# Mutating a nanobody against pyruvate carboxylase subunit B

The starting design is a 119-residue nanobody aimed at pyruvate carboxylase subunit B from Euryarchaeota, possibly a single domain of it. All structures and outcomes here are model predictions, not experimental results.

Target: MPERILRAPIPGIVQSIVVKEGQNVKFGETVVFINVMKMENPVAANANGKIKKVLVKEWDEIHYGDPLFIIEEK

Starting nanobody: QVKLQESGGGLVQPGESLTLSCAVSVRLDSIARLGWYRQAPGKQREMVASININDSLRYLDSVKGRFTVSRDNTKNTVKLQMNSLKPEDTAIYYCNAARAEGTRLVNYWGQGTQVTVSS

Residues are numbered sequentially along each chain, without an antibody numbering scheme.

All three of the nanobody's binding loops meet the target. In CDR1, Ala32 rests on target Val18, while Arg33 hydrogen-bonds to the backbone of target Gln15 and forms a salt bridge with target Glu58. In CDR2, Asn52, Ile53 and Arg58 lie against target Glu58, Lys20 and Trp59 respectively, and Asn54 touches target Lys20 and hydrogen-bonds to the target backbone at Val19 and Glu21. In CDR3, Ala100 covers target Val18 and Phe33, Thr103 meets target Pro42, and Leu105 lies across target Ser16, Phe33 and Glu40.

Mutations are always in the binder. Each mutant is made from and compared with the current lead, initially the starting design.

## Ala100→Arg and Thr103→Pro

Do these CDR3 mutations send predicted binding up, down or nowhere?

Result: Down. Arg100 adds a salt bridge to target Glu29 and a hydrogen bond to the backbone of target Thr30, but Pro103 only grazes target Pro42. Binder Arg71 also comes near target Lys20, a like charge. The lost packing and the repulsion may outweigh the new bonds.

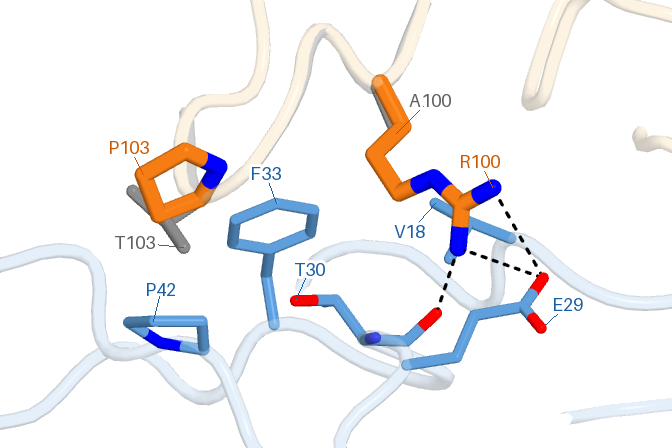
Ala100→Arg and Thr103→Pro near target Val18, Glu29, Thr30, Phe33 and Pro42, with old side chains gray, new ones orange and target residues blue. Dashes in these pictures mark polar contacts in a single prediction; the text follows the consensus of the predictions, so the two can differ.

## Ile53→Asp and Arg104→Ile

What impact does this pair have on modelled binding strength?

Result: It decreases. The nanobody adopts a different pose. Where Ile53 lay on target Lys20, Asp53 hydrogen-bonds to target Asn35 and the backbone of Lys38. Position 104 moves from brushing target Phe33 to resting on target His63.

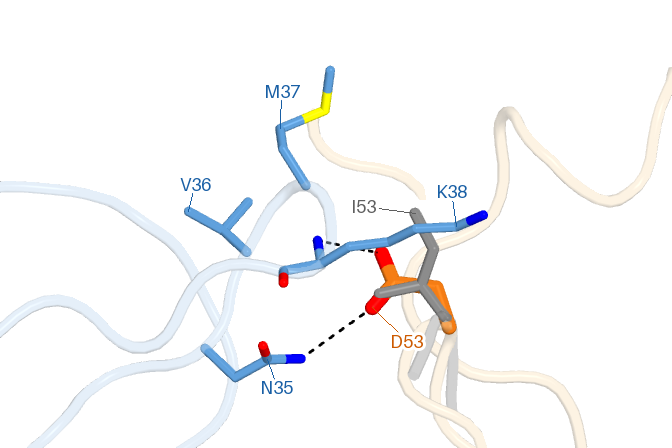
Ile53→Asp near target Asn35, Val36, Met37 and Lys38, with the old binder laid onto the new pose.

## Asn52→Tyr and Gly102→Phe

What is the expected outcome of adding these aromatic rings?

Result: Probably diminished binding. Tyr52 stays against target Glu58 and hydrogen-bonds to target Trp59, and the backbone of Phe102 bonds to target Thr30. However, binder Arg33 loses both its hydrogen bond and its salt bridge, perhaps because the tyrosine crowds it.

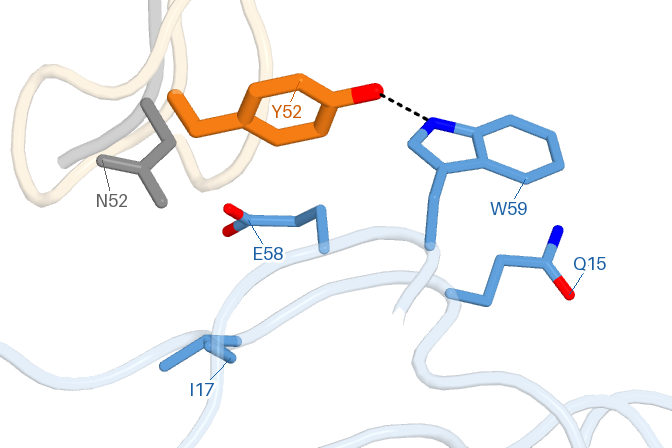
Asn52→Tyr near target Gln15, Ile17, Glu58 and Trp59.

## Ala32→Thr and Arg33→Lys

Would you expect these CDR1 mutations to loosen the hold?

Result: Yes, it is predicted to loosen, and no reliable pose emerges. Lysine keeps the charge but lacks the broad guanidinium group with which arginine can serve both target Gln15 and Glu58. Threonine may also be too bulky against target Val18.

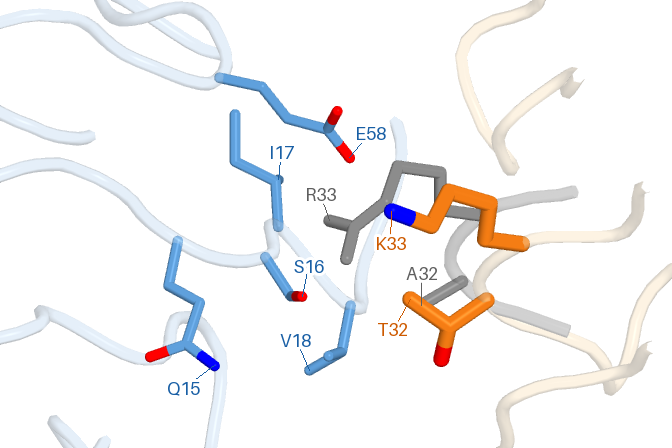
Ala32→Thr and Arg33→Lys near target Gln15, Ser16, Ile17, Val18 and Glu58.

## Arg33→Tyr and Leu105→Gly

Is this pair harmful or helpful?

Result: Very harmful in the prediction, which leaves the nanobody's placement uncertain. Tyrosine cannot form a salt bridge with target Glu58, and glycine has no side chain to cover target Phe33. Either loss could be responsible.

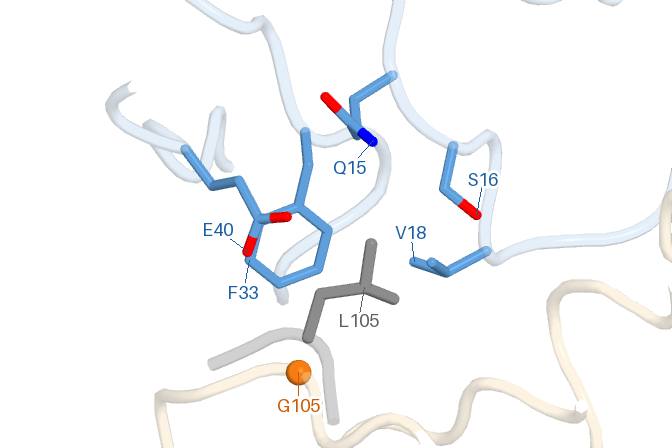
Leu105→Gly near target Gln15, Ser16, Val18, Phe33 and Glu40, with the mutant laid onto the earlier pose.

## Ser30→Thr and Ser56→Tyr

Up, down or flat: where does predicted binding go?

Result: About flat, so the current lead stays. Position 30 in CDR1 has no lasting target contact either way. In CDR2, Ser56 only skims target Lys57, and Tyr56 finds no stable partner. Both seem peripheral to the interface.

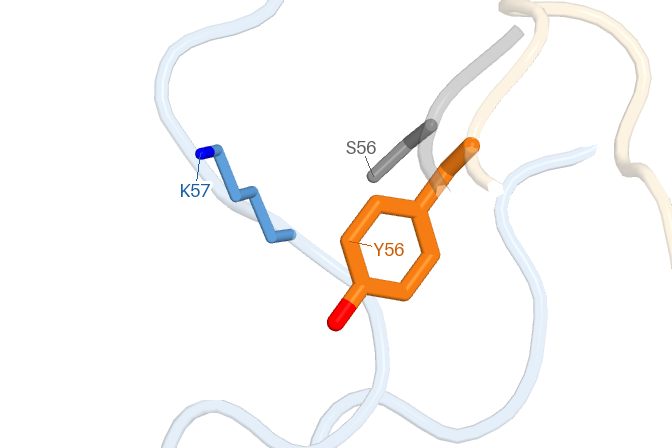
Ser56→Tyr near target Lys57.

## Ala100→Tyr and Leu105→Arg

How do these CDR3 mutations affect computed binding strength?

Result: It decreases sharply, with no dependable pose. Alanine and leucine both sit on target Phe33. A large ring and a charged chain probably fit this hydrophobic patch poorly, even with target Glu40 nearby.

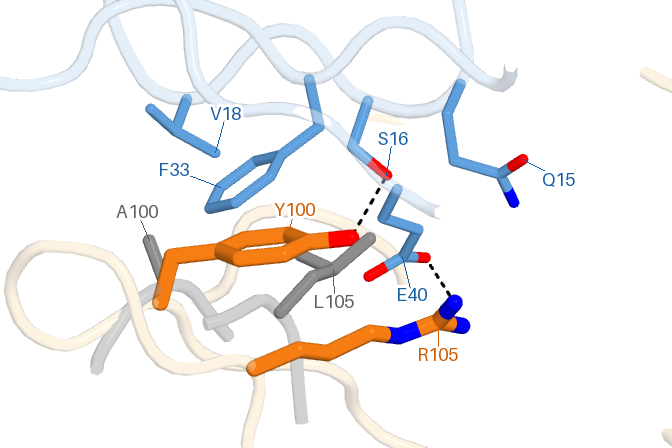
Ala100→Tyr and Leu105→Arg near target Gln15, Ser16, Val18, Phe33 and Glu40.

## Asn54→Phe and Arg104→Leu

What outcome is expected from these hydrophobic replacements?

Result: Probably much diminished binding, and the pose is unresolved. Arg104 only brushes target Phe33, so suspicion falls on position 54, where a bulky ring replaces an amide lying close to the target backbone at Val19 and Glu21.

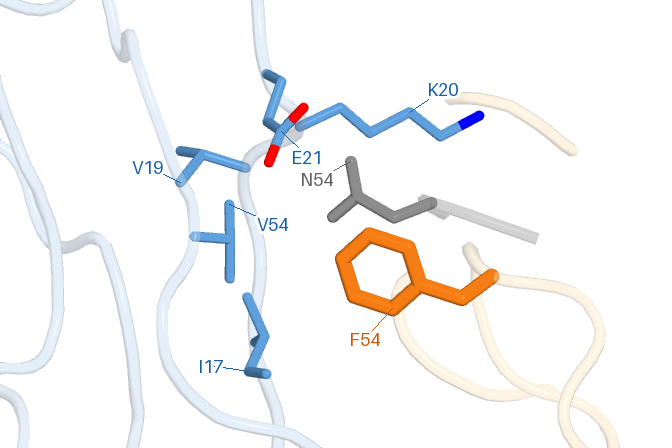
Asn54→Phe near target Ile17, Val19, Lys20, Glu21 and Val54.

## Thr103→Phe and Leu105→Tyr

Should these CDR3 rings loosen the nanobody's grip?

Result: Yes, in the model they do. Tyr105 keeps leucine's partners, reaches target Gln15 and hydrogen-bonds to target Ser16. Phe103, though, trades threonine's packing against target Pro42 for glancing contacts, which suggests the ring does not settle there.

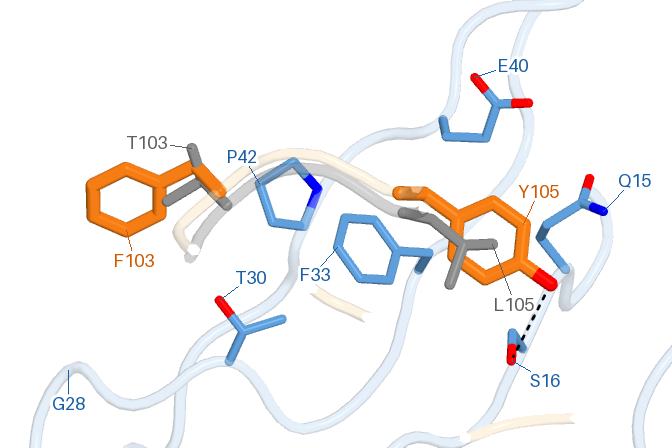
Thr103→Phe and Leu105→Tyr near target Gln15, Ser16, Gly28, Thr30, Phe33, Glu40 and Pro42.

## Ile53→Ser and Asn54→Val

Do these neighbouring CDR2 mutations harm or help?

Result: They are predicted to do serious harm, and no trustworthy pose is found. Serine offers little surface to the hydrocarbon stem of target Lys20, while valine puts a branched, nonpolar group beside the target's polar backbone.

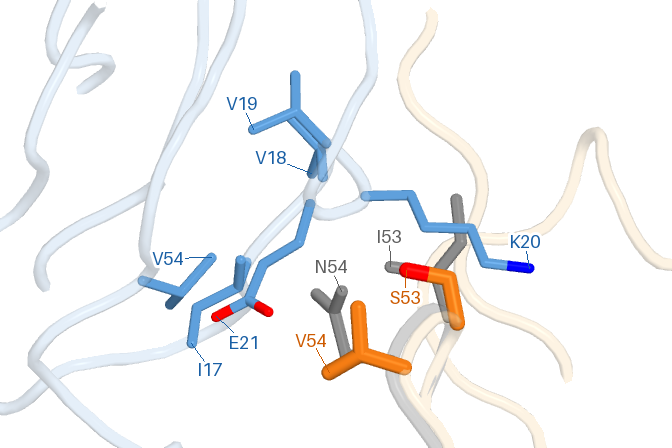
Ile53→Ser and Asn54→Val near target Ile17, Val18, Val19, Lys20, Glu21 and Val54, with the mutant laid onto the earlier pose.

## Arg58→Leu and Leu105→Gln

Does modelled binding rise, fall or stay flat?

Result: It stays roughly flat, and the current lead is retained. Leu58 still lies on target Trp59 and now meets target Glu58. Gln105 keeps the contact with target Phe33, hydrogen-bonds to target Ser16 and bonds through its backbone to target Glu40. Binder Asn52 gains a hydrogen bond to target Glu58 as binder Arg33 loses its salt bridge, so gains and losses may cancel.

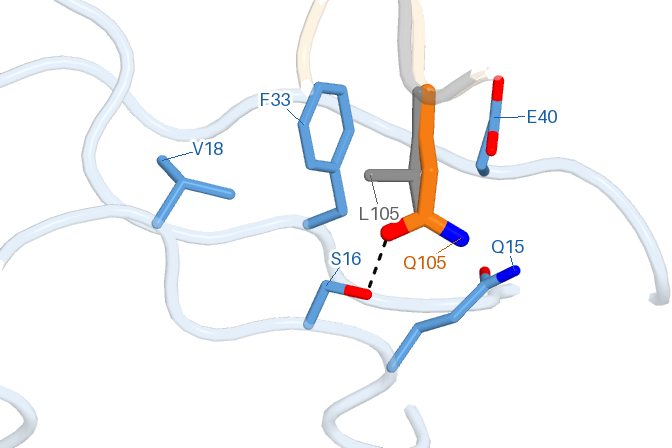
Leu105→Gln near target Gln15, Ser16, Val18, Phe33 and Glu40.

## Asn52→Trp and Thr103→Trp

What do two tryptophans do to predicted binding strength?

Result: It drops steeply, and the pose is in doubt. The compact residues against target Glu58 and Pro42 give way to the largest side chain available. Crowding is plausible at either site, since smaller rings at both also appear in mutants with weaker predicted binding.

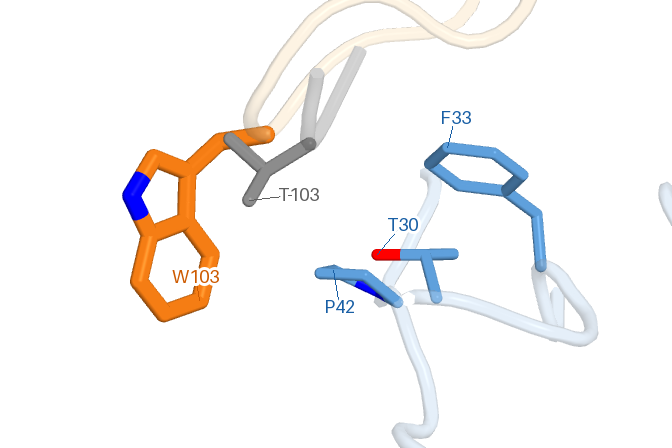
Thr103→Trp near target Thr30, Phe33 and Pro42.

## Ile31→Leu and Thr103→Ser

What is the expected outcome of these conservative mutations?

Result: Probably diminished binding. Position 31 remains without a steady target contact, and Ser103 still meets target Pro42. Yet binder Arg33 loses its bond to target Gln15, and binder Ala100 leaves target Phe33. The contacts at the mutated sites do not explain these shifts.

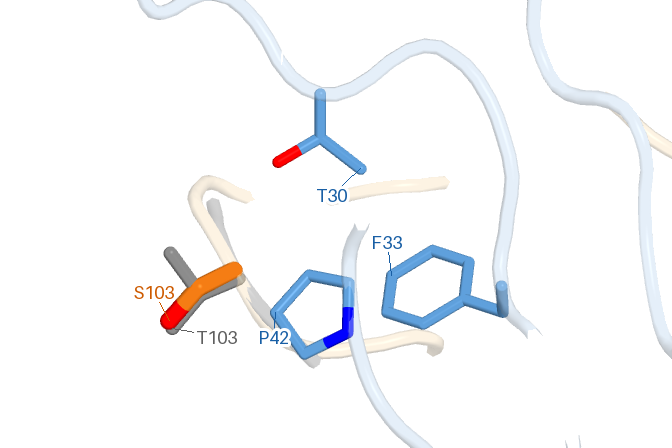
Thr103→Ser near target Thr30, Phe33 and Pro42.

## Ile53→Pro and Gly102→Lys

Would you expect this pair to slacken the hold?

Result: Yes, the predicted hold is far looser, with no settled pose. Proline removes isoleucine's reach toward target Lys20 and restricts the CDR2 backbone. Lysine adds bulk and charge where glycine just skirts target Thr30 and Phe33. Either could disturb its loop.

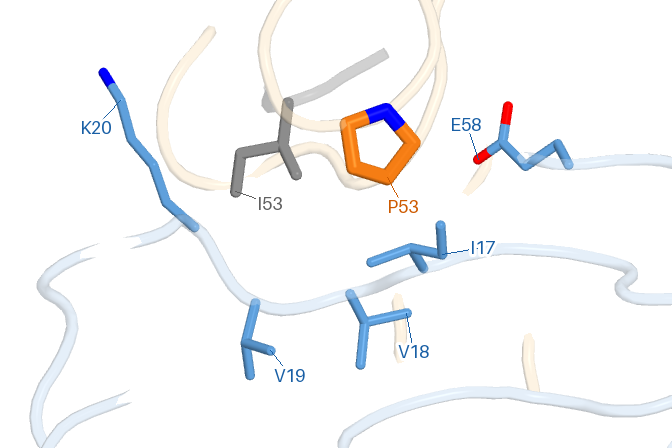
Ile53→Pro near target Ile17, Val18, Val19, Lys20 and Glu58, with the mutant laid onto the earlier pose.

## Asn52→Val and Asn54→Leu

Is replacing these CDR2 asparagines harmful or helpful?

Result: Very harmful, the model suggests, and it cannot place the nanobody with confidence. Nonpolar side chains replace the amides facing target Glu58 and the target backbone at Val19 and Glu21. They may cover those polar groups without offering hydrogen bonds.

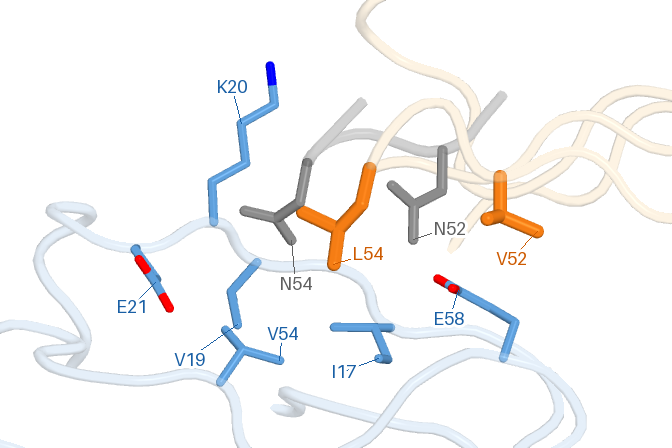
Asn52→Val and Asn54→Leu near target Ile17, Val19, Lys20, Glu21, Val54 and Glu58.

## Ile53→Pro and Arg58→Tyr

Is predicted binding up, down or flat with this CDR2 pair?

Result: Far down, with no credible pose. Tyrosine could in principle lie on target Trp59, as arginine does. Proline is the likelier cause, because it removes the isoleucine on target Lys20 and also accompanies a large predicted loss when paired with Gly102→Lys.

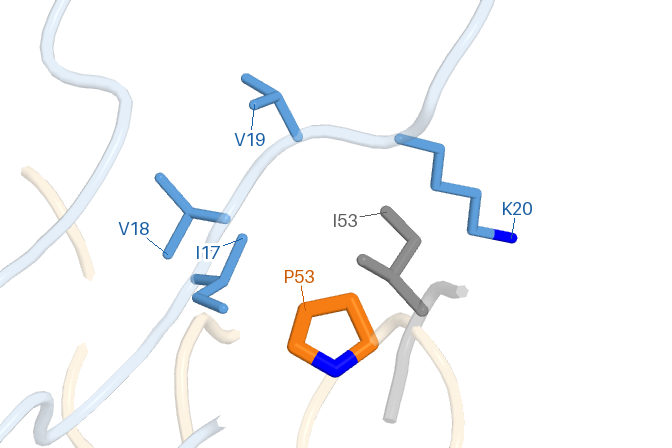
Ile53→Pro near target Ile17, Val18, Val19 and Lys20.

## Asn54→Gly and Thr103→Ile

What is the impact of this pair on computed binding strength?

Result: It increases, and this mutant becomes the current lead. Gly54 gives up asparagine's hydrogen bonds and only grazes target Lys20, while Ile103 offers target Pro42 a fully nonpolar side chain. Binder Asn52 gains a hydrogen bond to target Glu58, although binder Arg33 loses its bond to target Gln15 and binder Leu105 leaves target Ser16.

Asn54's bonds are thus dispensable here, so the trouble with phenylalanine, valine and leucine may be their hydrophobic bulk. Neither mutation can be credited alone.

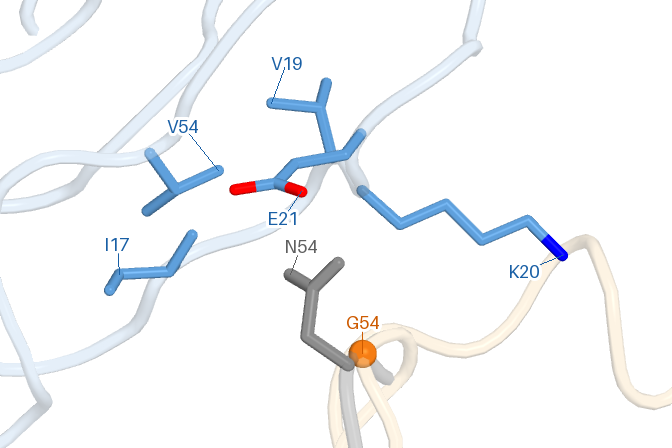
Asn54→Gly near target Ile17, Val19, Lys20, Glu21 and Val54.

## Arg58→Asn and Ile103→Leu

What outcome is expected when these are added to the current lead?

Result: Probably improved binding, and both are carried forward. Asn58 and Leu103 keep their predecessors' contacts with target Trp59 and Pro42. Binder Arg33 regains its bond to target Gln15 and now lies on Trp59, perhaps using room vacated by Arg58. A backbone hydrogen bond forms from binder Leu57 to target Lys57, while one from binder Gly102 to target Thr30 is lost.

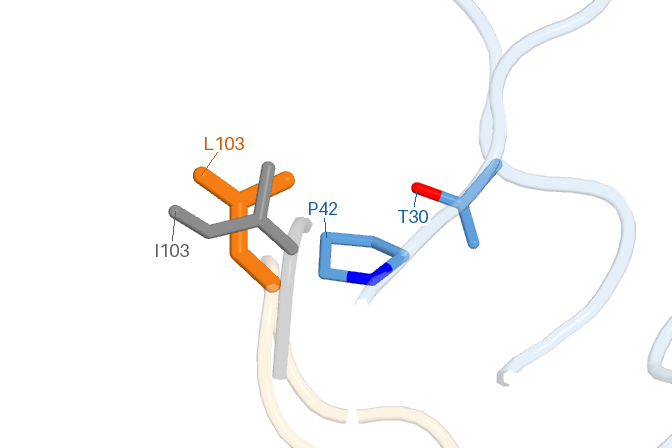
Ile103→Leu near target Thr30 and Pro42.

## Asn58→Tyr and Ala98→Thr

Would you expect these mutations to loosen the hold?

Result: No, they are predicted to tighten it, giving a new current lead. Tyr58 sets an aromatic ring against target Trp59, which the binder's framework residue Met47 now also touches, although binder Leu57 loses its backbone bond. In CDR3, Thr98 lightly meets target Ser16, where alanine had no steady contact. Fuller coverage of the tryptophan is a plausible reason, and it reinforces the suspicion that proline was the problem in Ile53→Pro with Arg58→Tyr.

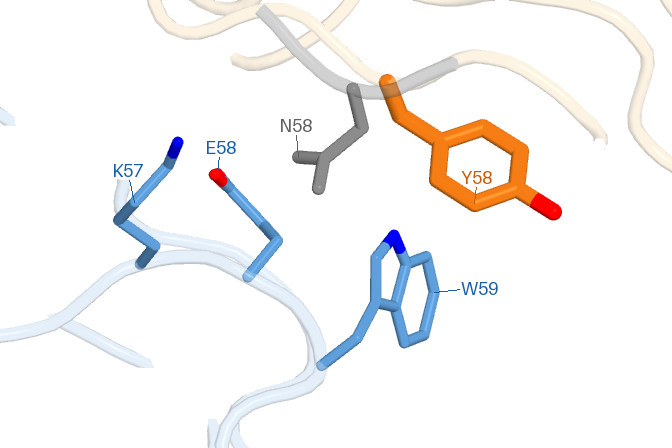
Asn58→Tyr near target Lys57, Glu58 and Trp59.

## The resulting design

The best design carries Asn54→Gly, Arg58→Tyr, Ala98→Thr and Thr103→Leu. Its predicted binding is far better than that of the start, and its interface is modelled with confidence.

Final nanobody: QVKLQESGGGLVQPGESLTLSCAVSVRLDSIARLGWYRQAPGKQREMVASINIGDSLYYLDSVKGRFTVSRDNTKNTVKLQMNSLKPEDTAIYYCNATRAEGLRLVNYWGQGTQVTVSS

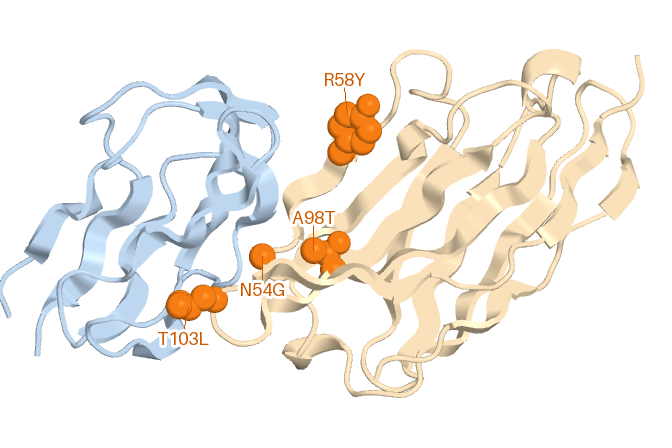
The whole final complex, with the target pale blue, the binder pale orange and side chains that differ from the start as orange spheres.

## What this target wants from a binder

Every mutant pairs two mutations, so preferences at single positions are inferences.

The predictions favor covering the target's exposed hydrophobic residues with side chains of matching size. Small Ala32 and Ala100 suit target Val18, and Ala100 shares target Phe33 with Leu105, for which glutamine appears tolerable. A medium aliphatic residue at 103, leucine or isoleucine, suits target Pro42. Ile53 covers target Val19 and Lys20, while Tyr58, Met47 and Arg33 gather around target Trp59.

They also favor a few well-placed polar contacts: binder Arg33 to the backbone of target Gln15, and binder Asn52 to target Glu58. The starting salt bridge is absent from the final design. Binder position 54 does well as glycine.

On the binder, the predictions argue against bulk at 100, aromatic rings at 52 and 103, hydrophobic side chains at 54, glycine or arginine at 105, and replacing Arg33 or Ile53. New hydrogen bonds alone are a poor guide, since several mutants gain them while their predicted binding falls.